User: The target is a TolC family protein from Flavobacteriales.

Target sequence: MYDQVPVQLKSANDAYIQRSVLYKNGLTDLVDLSQAIYALVRAETDRDIAISNVWNALLLKAAALGDFTVFENEL

Starting minibinder sequence: DAAKLLLRQYLSTIREIIKLQREVRSGGGNGRSVRAEIQALIREAQPIQQLFQRYLQRRAVRRVERLLRRLLDGDRRRRRRRRRRRS

Computed backbone of the complex, before any changes:
């Protein structure tokens, strides 16, 4: 059972939205907005990489134990 | 989408491992040969997972570039409006 609410991703997305609104209204600059874009993309990528690492770790553990039950329920 | 293809290949490999493990549990066939095949599939899954992660990192760079391009295109439209002056 895999259940995740990525708090870090939500925070980065909210910051991106806020900085986009400020930029469109002339209240911040391109550098500030670019930093928010980078942070959002990094958070998305780190989340996806972490998920991939968890799946691979579970695969290797299942191979060591000879029991693949966790994949039968998650796939 | 290359990410979807790599993920599907990884999951397909895992499904084949599960199928072979079920065959071992039901007492069918040569257990030694099936276990060797399972180990080979686990080895095949590792480079697929590594390629998936590399692709995600490359995609991240392209996504940043695309978002920045939208901002630069917006700046060009604002500069174009100022250049026209009559609008």
């Amino acid at each position: 059972m895999y259940d995740q609410v990525p708090v870090q991703l939500k925070s980065a997305n909210d910051a991106y939205i806020q900085r986009s609104v400020l930029y469109k209204n002339g209240l911040t600059d391109l550098v500030d907005l670019s930093q928010a874009i980078y942070a959002l993309v990094r958070a998305e990528t780190d989340r996806d990489i972490a998920i991939s690492n968890v799946w691979n770790a579970l695969l290797l553990k299942a191979a060591a134990l000879g029991d693949f039950t966790v994949f039968e329920n998650e796939l | 989408d290359a990410a979807k293809l790599l993920l599907r290949q990884y999951l397909s490999t895992i499904r084949e491992i599960i199928k072979l493990q079920r065959e071992v549990r039901s007492g069918g066939g040569n257990g030694r040969s099936v276990r060797a095949e399972i180990q080979a599939l686990i080895r095949e899954a590792q480079p697929i997972q590594q390629l998936f992660q590399r692709y995600l990192q490359r995609r991240a760079v392209r996504r940043v570039e695309r978002l920045l391009r939208r901002l630069l295109d917006g700046d060009r439209r604002r500069r174009r409006r100022r250049r026209r002056r009559r609008s």

All structures and binding effects here are computed predictions, not measurements, and may be mistaken.

The first round makes Arg22Asn, Leu56Trp and Leu67Ile in the binder. Arg22 forms a salt bridge with target Glu72, while the leucines lie against target Asp48 and Ile37, respectively. What happens?

Reply: The predicted effect is strongly negative, so the starting design remains the incumbent. The mutant cannot be placed reliably on the target. Tryptophan may be too bulky at position 56, but any of the three mutations could be responsible.

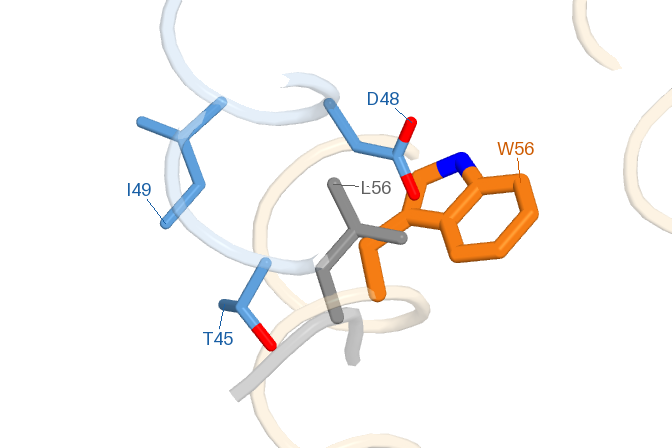
Binder Leu56Trp is shown with the old side chain in gray, the new one in orange, and target Thr45, Asp48 and Ile49 in blue. Here and below, any dashes link polar atoms that lie close in one sampled model; the text goes by what most predictions agree on, which may be fewer bonds.

User: What about Arg25Glu, Leu56Gln and Arg63Leu? Binder Arg25 pairs with target Asp67, Leu56 meets target Asp48, and Arg63 rests on target Val41 while pairing with Glu44.

Reply: Again the predicted effect is strongly negative, with no dependable binding position. Removing two positive charges that face acidic target residues is a plausible cause, though losing Leu56 may also matter.

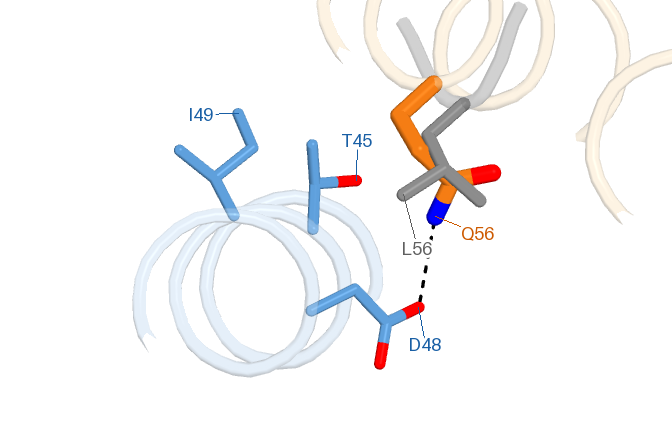
Binder Leu56Gln appears beside target Thr45, Asp48 and Ile49.

User: Next come Arg25Lys, Gln46Val and Arg78Ser. In the binder, Arg25 pairs with target Asp67, Gln46 hydrogen-bonds to target Asn56, and Arg78 has no stable partner.

Reply: This round comes out negative in the predictions. Lys25 keeps the salt bridge and Ser78 stays unengaged, but Val46 only grazes target Asn56 and Leu60. Binder Asp75 also loses its hydrogen bond to target Tyr23. Valine's side chain cannot hydrogen-bond, which may explain part of the decline.

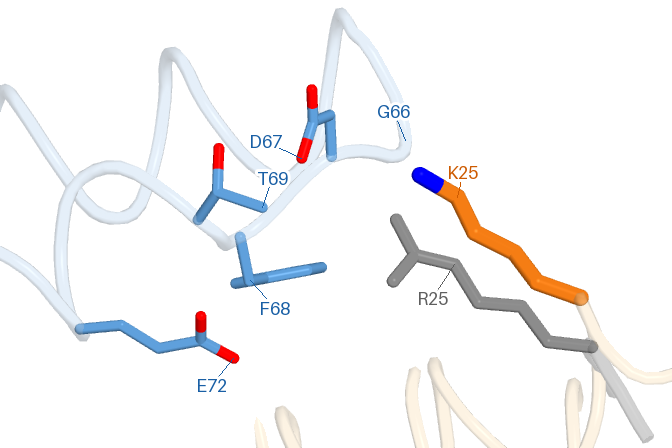
Binder Arg25Lys is drawn with target Gly66, Asp67, Phe68, Thr69 and Glu72.

User: How do Arg22Lys, Ile38Ala and Leu56Phe fare? The original residues pair with target Glu72, brush target Phe68 and lean on target Asp48, respectively.

Reply: Their predicted effect is strongly negative, and no trustworthy complex emerges. Each Leu56 replacement so far accompanies a large loss, suggesting that leucine fits this spot well, although it never changes alone.

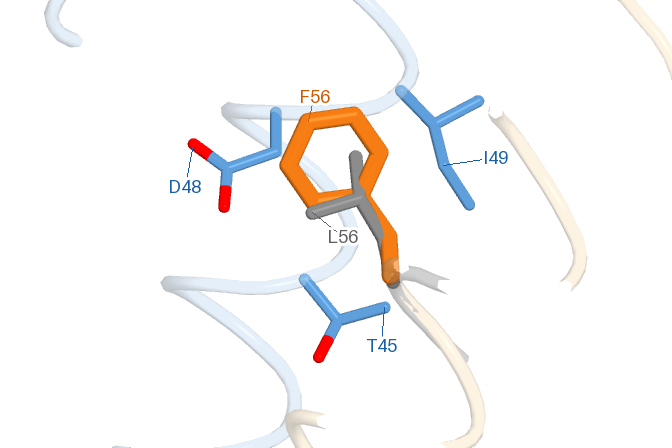
Target Thr45, Asp48 and Ile49 are shown around binder Leu56Phe.

User: Consider Ile42Val, Gln53Arg and Arg78Tyr. Binder Ile42 sits against target Ala63, Gln53 hydrogen-bonds to target Asn53, and Arg78 makes no lasting contact.

Reply: The predicted effect is about neutral, and the incumbent stays. Val42 still reaches target Ala63, Arg53 trades the hydrogen bond for contact with target Ile49, and Tyr78 finds no partner. The new packing may offset the lost bond.

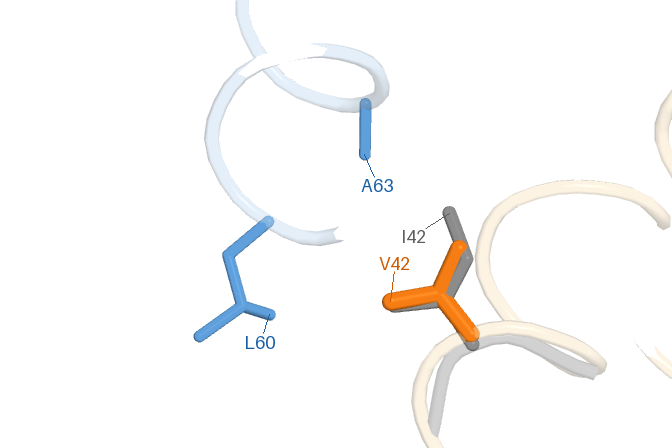
Binder Ile42Val is shown with target Leu60 and Ala63.

User: And Ile14Met, Arg25Glu and Ala45Val? Binder Ile14 nestles against target Leu59, Phe71 and Leu75. Binder Arg25 pairs with target Asp67, and Ala45 just reaches target Leu59.

Reply: Together they have a negative predicted effect. Val45 settles against target Leu59, but Met14 loses target Leu75, Glu25 has no stable partner, and binder Phe52 leaves target Ser52. Repulsion between the new glutamate and target Asp67 may contribute, as may methionine's greater flexibility.

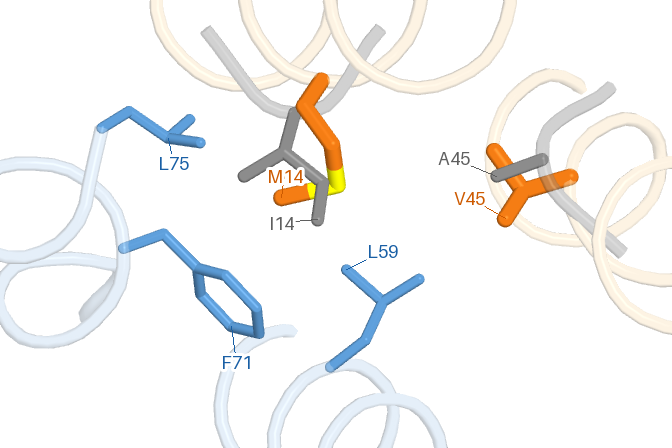
Binder Ile14Met and Ala45Val appear with target Leu59, Phe71 and Leu75.

User: This round combines Ile17Tyr, Arg63Leu and Leu67Asp. Binder Ile17 touches target Phe68, Arg63 engages target Val41 and Glu44, and binder Leu67 covers target Ile37.

Reply: The prediction is strongly negative, with the binder's placement unresolved. Aspartate is a poor chemical match for an isoleucine surface, tyrosine may crowd target Phe68, and leucine cannot form a salt bridge. Their separate costs are unknown.

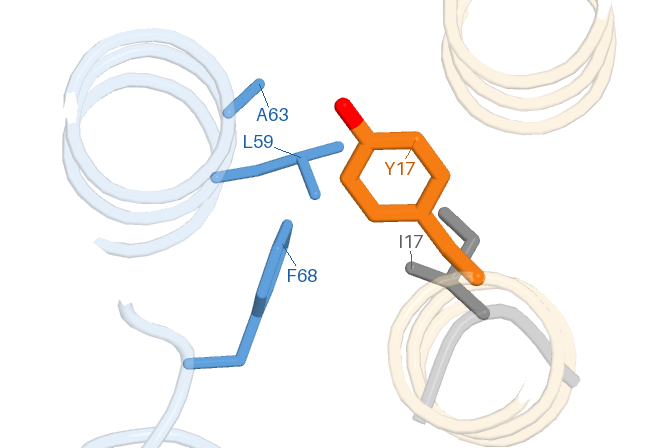
Binder Ile17Tyr is drawn near target Leu59, Ala63 and Phe68.

User: What does Gln46Asp do alone? The binder's glutamine hydrogen-bonds to target Asn56.

Reply: Its predicted effect is negative. Asp46 loses the bond and makes only glancing contact with target Asn56. The shorter side chain probably reaches less well, and its charge may be costly to bury.

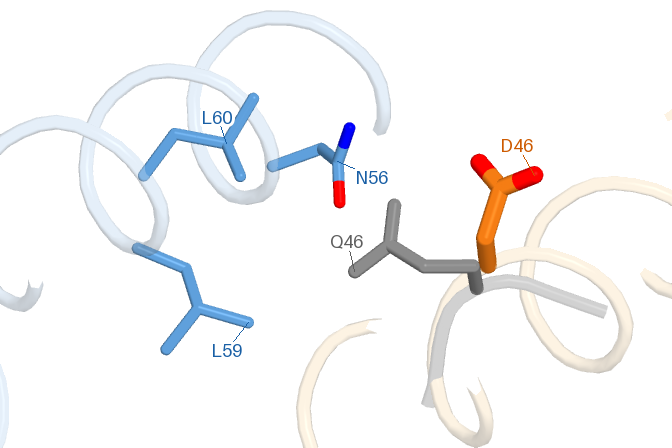
Binder Gln46Asp is shown beside target Asn56, Leu59 and Leu60.

User: Now take Gln49Ala, Arg59Lys and Asp75Ser. Binder Gln49 hydrogen-bonds to target Ser52 and Asn53 and touches Asn56. Binder Arg59 pairs with target Asp48, and Asp75 hydrogen-bonds to target Tyr23.

Reply: The effect is predicted to be negative, and the complex is too uncertain to assign contacts. Alanine cannot reproduce glutamine's side-chain hydrogen bonds, a likely cost that cannot be separated from the other mutations.

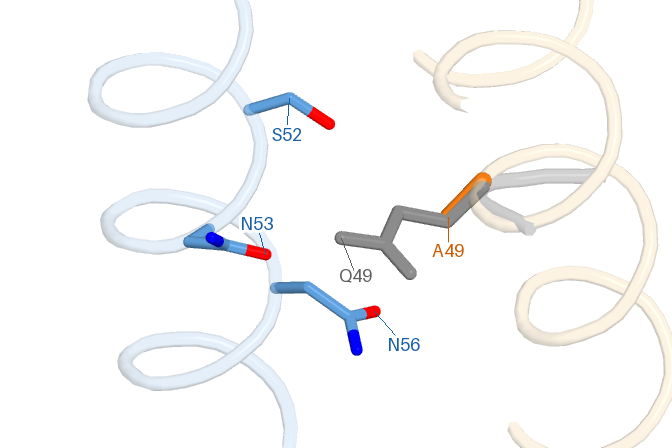
Binder Gln49Ala appears with target Ser52, Asn53 and Asn56.

User: What follows from Gln21Trp, Gln46Thr and Gln53Asn? Binder Gln21 hydrogen-bonds to the backbone of target Gly66 and touches target Phe68. Binder Gln46 and Gln53 hydrogen-bond to target Asn56 and Asn53, respectively.

Reply: The predicted effect is positive, and all three enter the new incumbent. Trp21 keeps the backbone bond and spreads across target Asp67, Phe68, Thr69 and Glu72. Binder Asn53 hydrogen-bonds to target Ser52 and Asn53 and touches Ile49, while binder Thr46 only skims target Asn56 and Leu60. Binder Leu11 and Ile14 also gain contact with target Trp55, and Arg22 adds packing against target Glu72. Tryptophan offers a broad ring together with a hydrogen-bond donor, which plausibly helps, but the credit belongs to the combination.

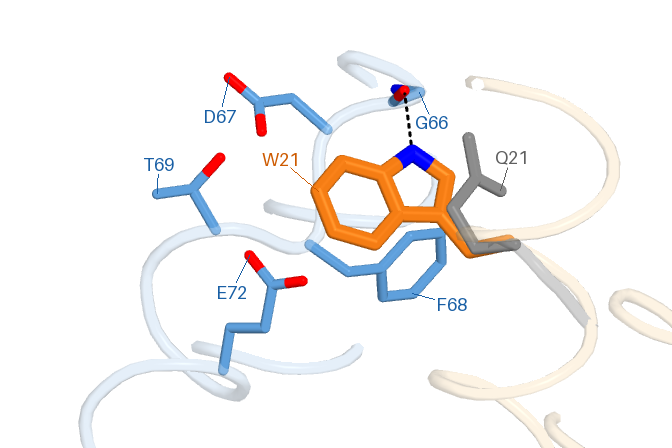
Binder Gln21Trp is shown against target Gly66, Asp67, Phe68, Thr69 and Glu72.

User: How about Gln49Asn alone? Binder Gln49 now hydrogen-bonds to target Ser52, Asn53 and Asn56.

Reply: That has a negative predicted effect. Asn49 keeps bonds to target Ser52 and Asn53 but merely touches Asn56, and binder Leu11 and Ile14 lose target Trp55. Being one carbon shorter, asparagine may span this polar patch less well in this design.

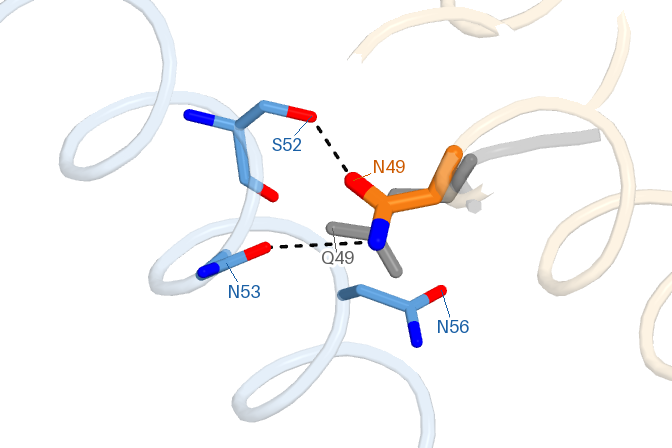
Target Ser52, Asn53 and Asn56 are drawn around binder Gln49Asn.

User: And Arg25Lys alone? In the incumbent, Arg25 forms its salt bridge with target Glu72.

Reply: The prediction is essentially neutral, so arginine stays. Lys25 preserves the bridge, suggesting that either positive side chain serves. Elsewhere, binder Val64 gains target Tyr38, while binder Leu11 and Ile14 lose target Trp55.

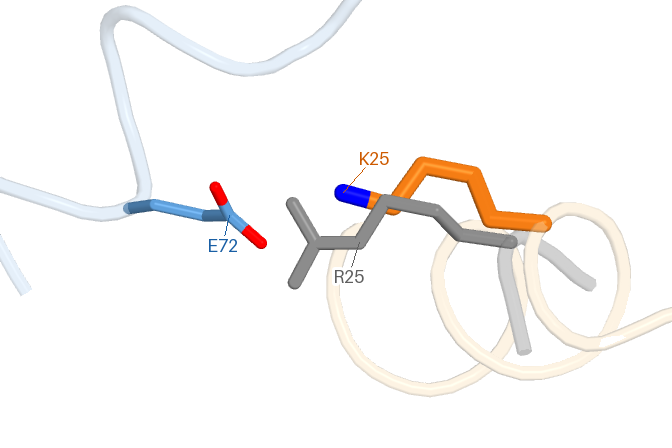
Binder Arg25Lys appears beside target Glu72.

User: What about Ile42Val by itself? Binder Ile42 currently touches target Ala63 and Phe68.

Reply: Here the predicted effect is positive, and Val42 joins the incumbent. It touches the same target residues, so the contacts do not explain the gain. Its earlier, neutral round involved other mutations and a different parent design.

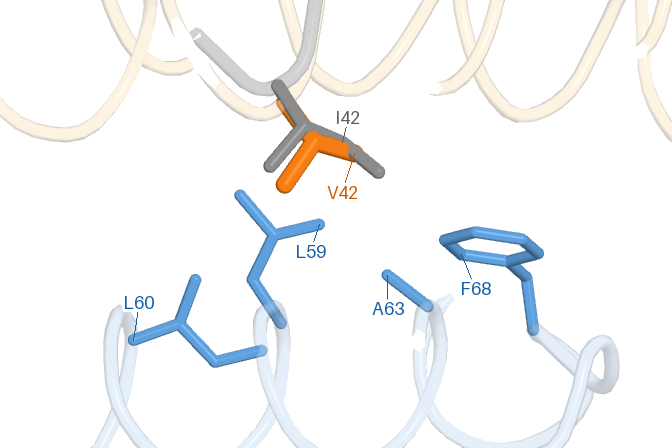
Binder Ile42Val is drawn among target Leu59, Leu60, Ala63 and Phe68.

User: Next are Ile17Met, Trp21Phe and Arg63Leu. Binder Ile17 meets target Phe68, and Trp21 bonds to target Gly66 while covering the neighboring surface. Binder Arg63 engages target Val41 and Glu44.

Reply: A strongly negative effect is predicted, without a reliable bound arrangement. Phenylalanine lacks tryptophan's hydrogen-bond donor, and Arg63Leu again removes a salt-bridging charge. Both are plausible causes, but neither is isolated.

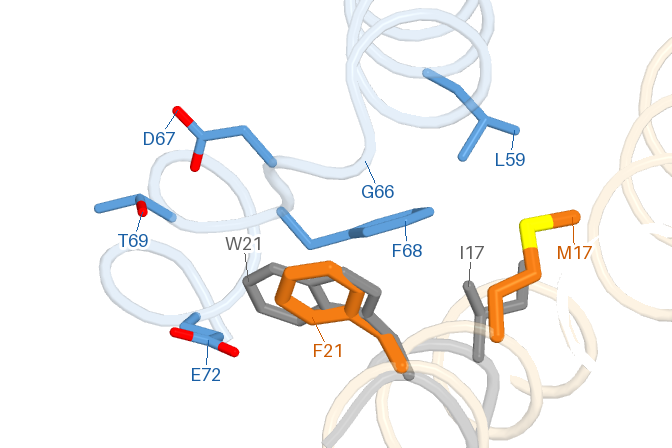
Binder Trp21Phe and Ile17Met appear with target Leu59, Gly66, Asp67, Phe68, Thr69 and Glu72.

User: What happens with Gln49Asn, Phe52Tyr and Leu71Val? Binder Gln49 bonds to target Ser52, Asn53 and Asn56. Binder Phe52 rests on target Ser52, and Leu71 on target Leu33.

Reply: The combination's predicted effect is positive, making it the incumbent. Val71 touches target Tyr23 as well as Leu33, and binder Tyr52 stays on target Ser52. Asn49 again lacks the bond to target Asn56, and binder Gln57 loses target Ile49. Since Gln49Asn alone is unfavorable in an earlier design, the gain may come from its companions, or from a changed setting that suits asparagine.

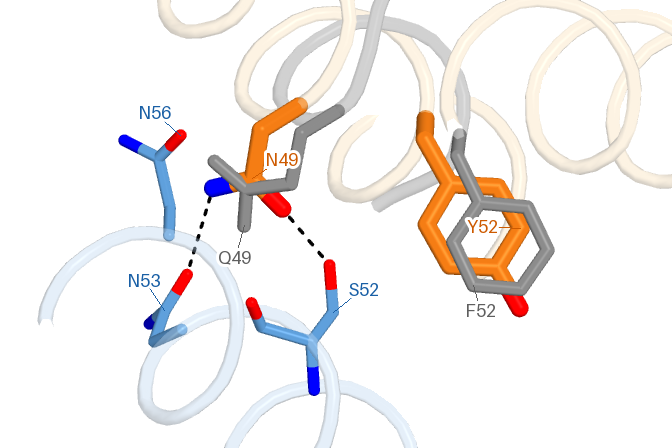
Binder Gln49Asn and Phe52Tyr are shown with target Ser52, Asn53 and Asn56.

User: Consider Ile14Val, Arg15Trp and Ala60Glu. Binder Ile14 contacts target Trp55, Leu59 and Phe71. Binder Arg15 lies against target Leu75, and Ala60 against target Thr45.

Reply: The predicted effect is negative. Glu60 gains a hydrogen bond to target Tyr38 and a salt bridge with target Arg42, but Val14 retains only target Phe71, and Trp15 has no consistent partner. Among other shifts, binder Trp21 moves its hydrogen bond from target Gly66 to Thr69. Lost hydrophobic packing may outweigh the new polar contacts.

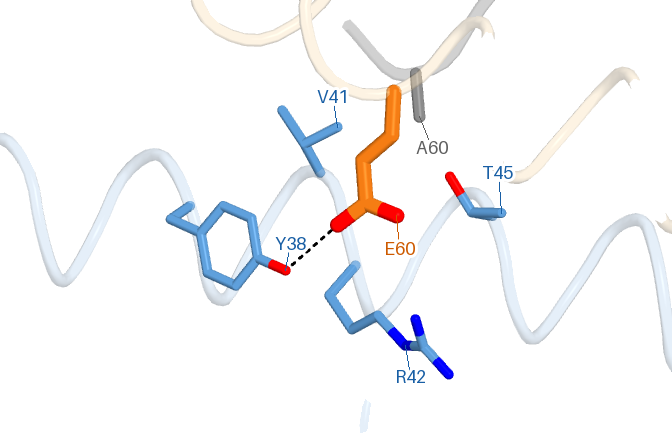
Binder Ala60Glu is drawn with target Tyr38, Val41, Arg42 and Thr45.

User: How do Ile14Val, Arg25Tyr and Asn49Val compare? Binder Ile14 contacts target Trp55, Leu59 and Phe71. Binder Arg25 pairs with target Glu72, and Asn49 bonds to target Ser52 and Asn53.

Reply: They come out roughly neutral in the predictions, leaving the incumbent in place. Val14 again keeps only target Phe71, Tyr25 bonds to the backbone of target Gly66, and Val49 lies against target Ser52 and Asn56. Binder Ile18 loses target Leu75, but Gln57 regains target Ile49, and Tyr10 adds a bond to the backbone of target Trp55 and contact with target Leu59. Gains and losses may cancel.

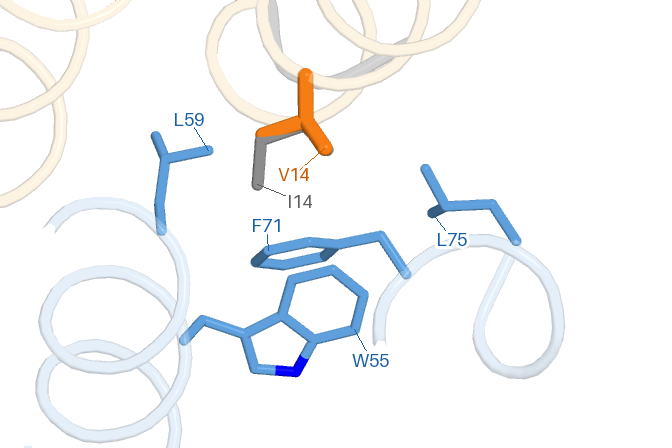
Binder Ile14Val appears with target Trp55, Leu59, Phe71 and Leu75.

User: Which design is best overall, and what does this target want from a binder?

Reply: The best carries Gln21Trp, Ile42Val, Gln46Thr, Gln49Asn, Phe52Tyr, Gln53Asn and Leu71Val. Relative to the start, their predicted effect is strongly positive, and the interface is modelled with confidence.

Final sequence: DAAKLLLRQYLSTIREIIKLWREVRSGGGNGRSVRAEIQALVREATPINQLYNRYLQRRAVRRVERLLRRVLDGDRRRRRRRRRRRS

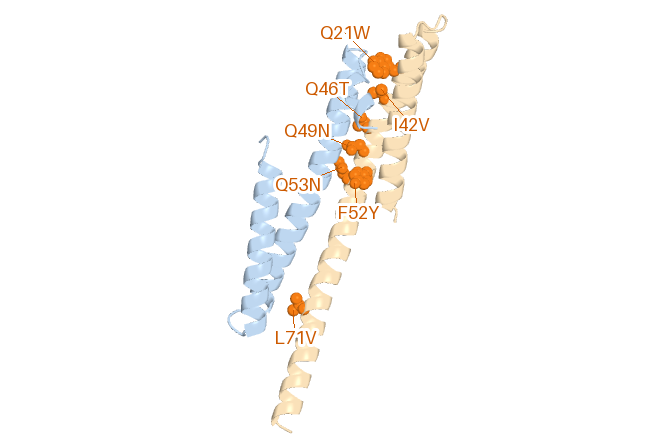
The whole final complex shows the target in pale blue and the binder in pale orange, with side chains that differ from the start as orange spheres.

On the binder's first helix, the predictions favor hydrophobic side chains at 11, 14, 17 and 18, covering target Trp55, Leu59, Phe68, Phe71 and Leu75. Binder Tyr10 and Trp21 flank them, combining ring packing with hydrogen bonds to target Asn56 and Gly66, respectively. Positive charges at binder 22 and 25 complement target Glu72, although tyrosine at 25 is tolerated in one combination.

On the second helix, they favor valine at 42 against target Ala63 and Phe68, the only improvement isolated to one mutation. Uncharged polar residues at 46, 49 and 53 suit target Ser52, Asn53 and Asn56, with binder Thr46 bonding to target Asn56 in the final model. Position 49 also accepts valine alongside other changes. Farther along, binder Arg59 and Arg63 pair with target Asp48 and Glu44, and aliphatic residues at binder 64, 67, 68 and 71 cover target Val41, Ile37, Leu33 and Tyr23.

The predictions argue directly against aspartate at binder position 46. With less certainty, because these mutations come only in groups, they also discourage glutamate at 25, leucine at 63 and replacing Leu56.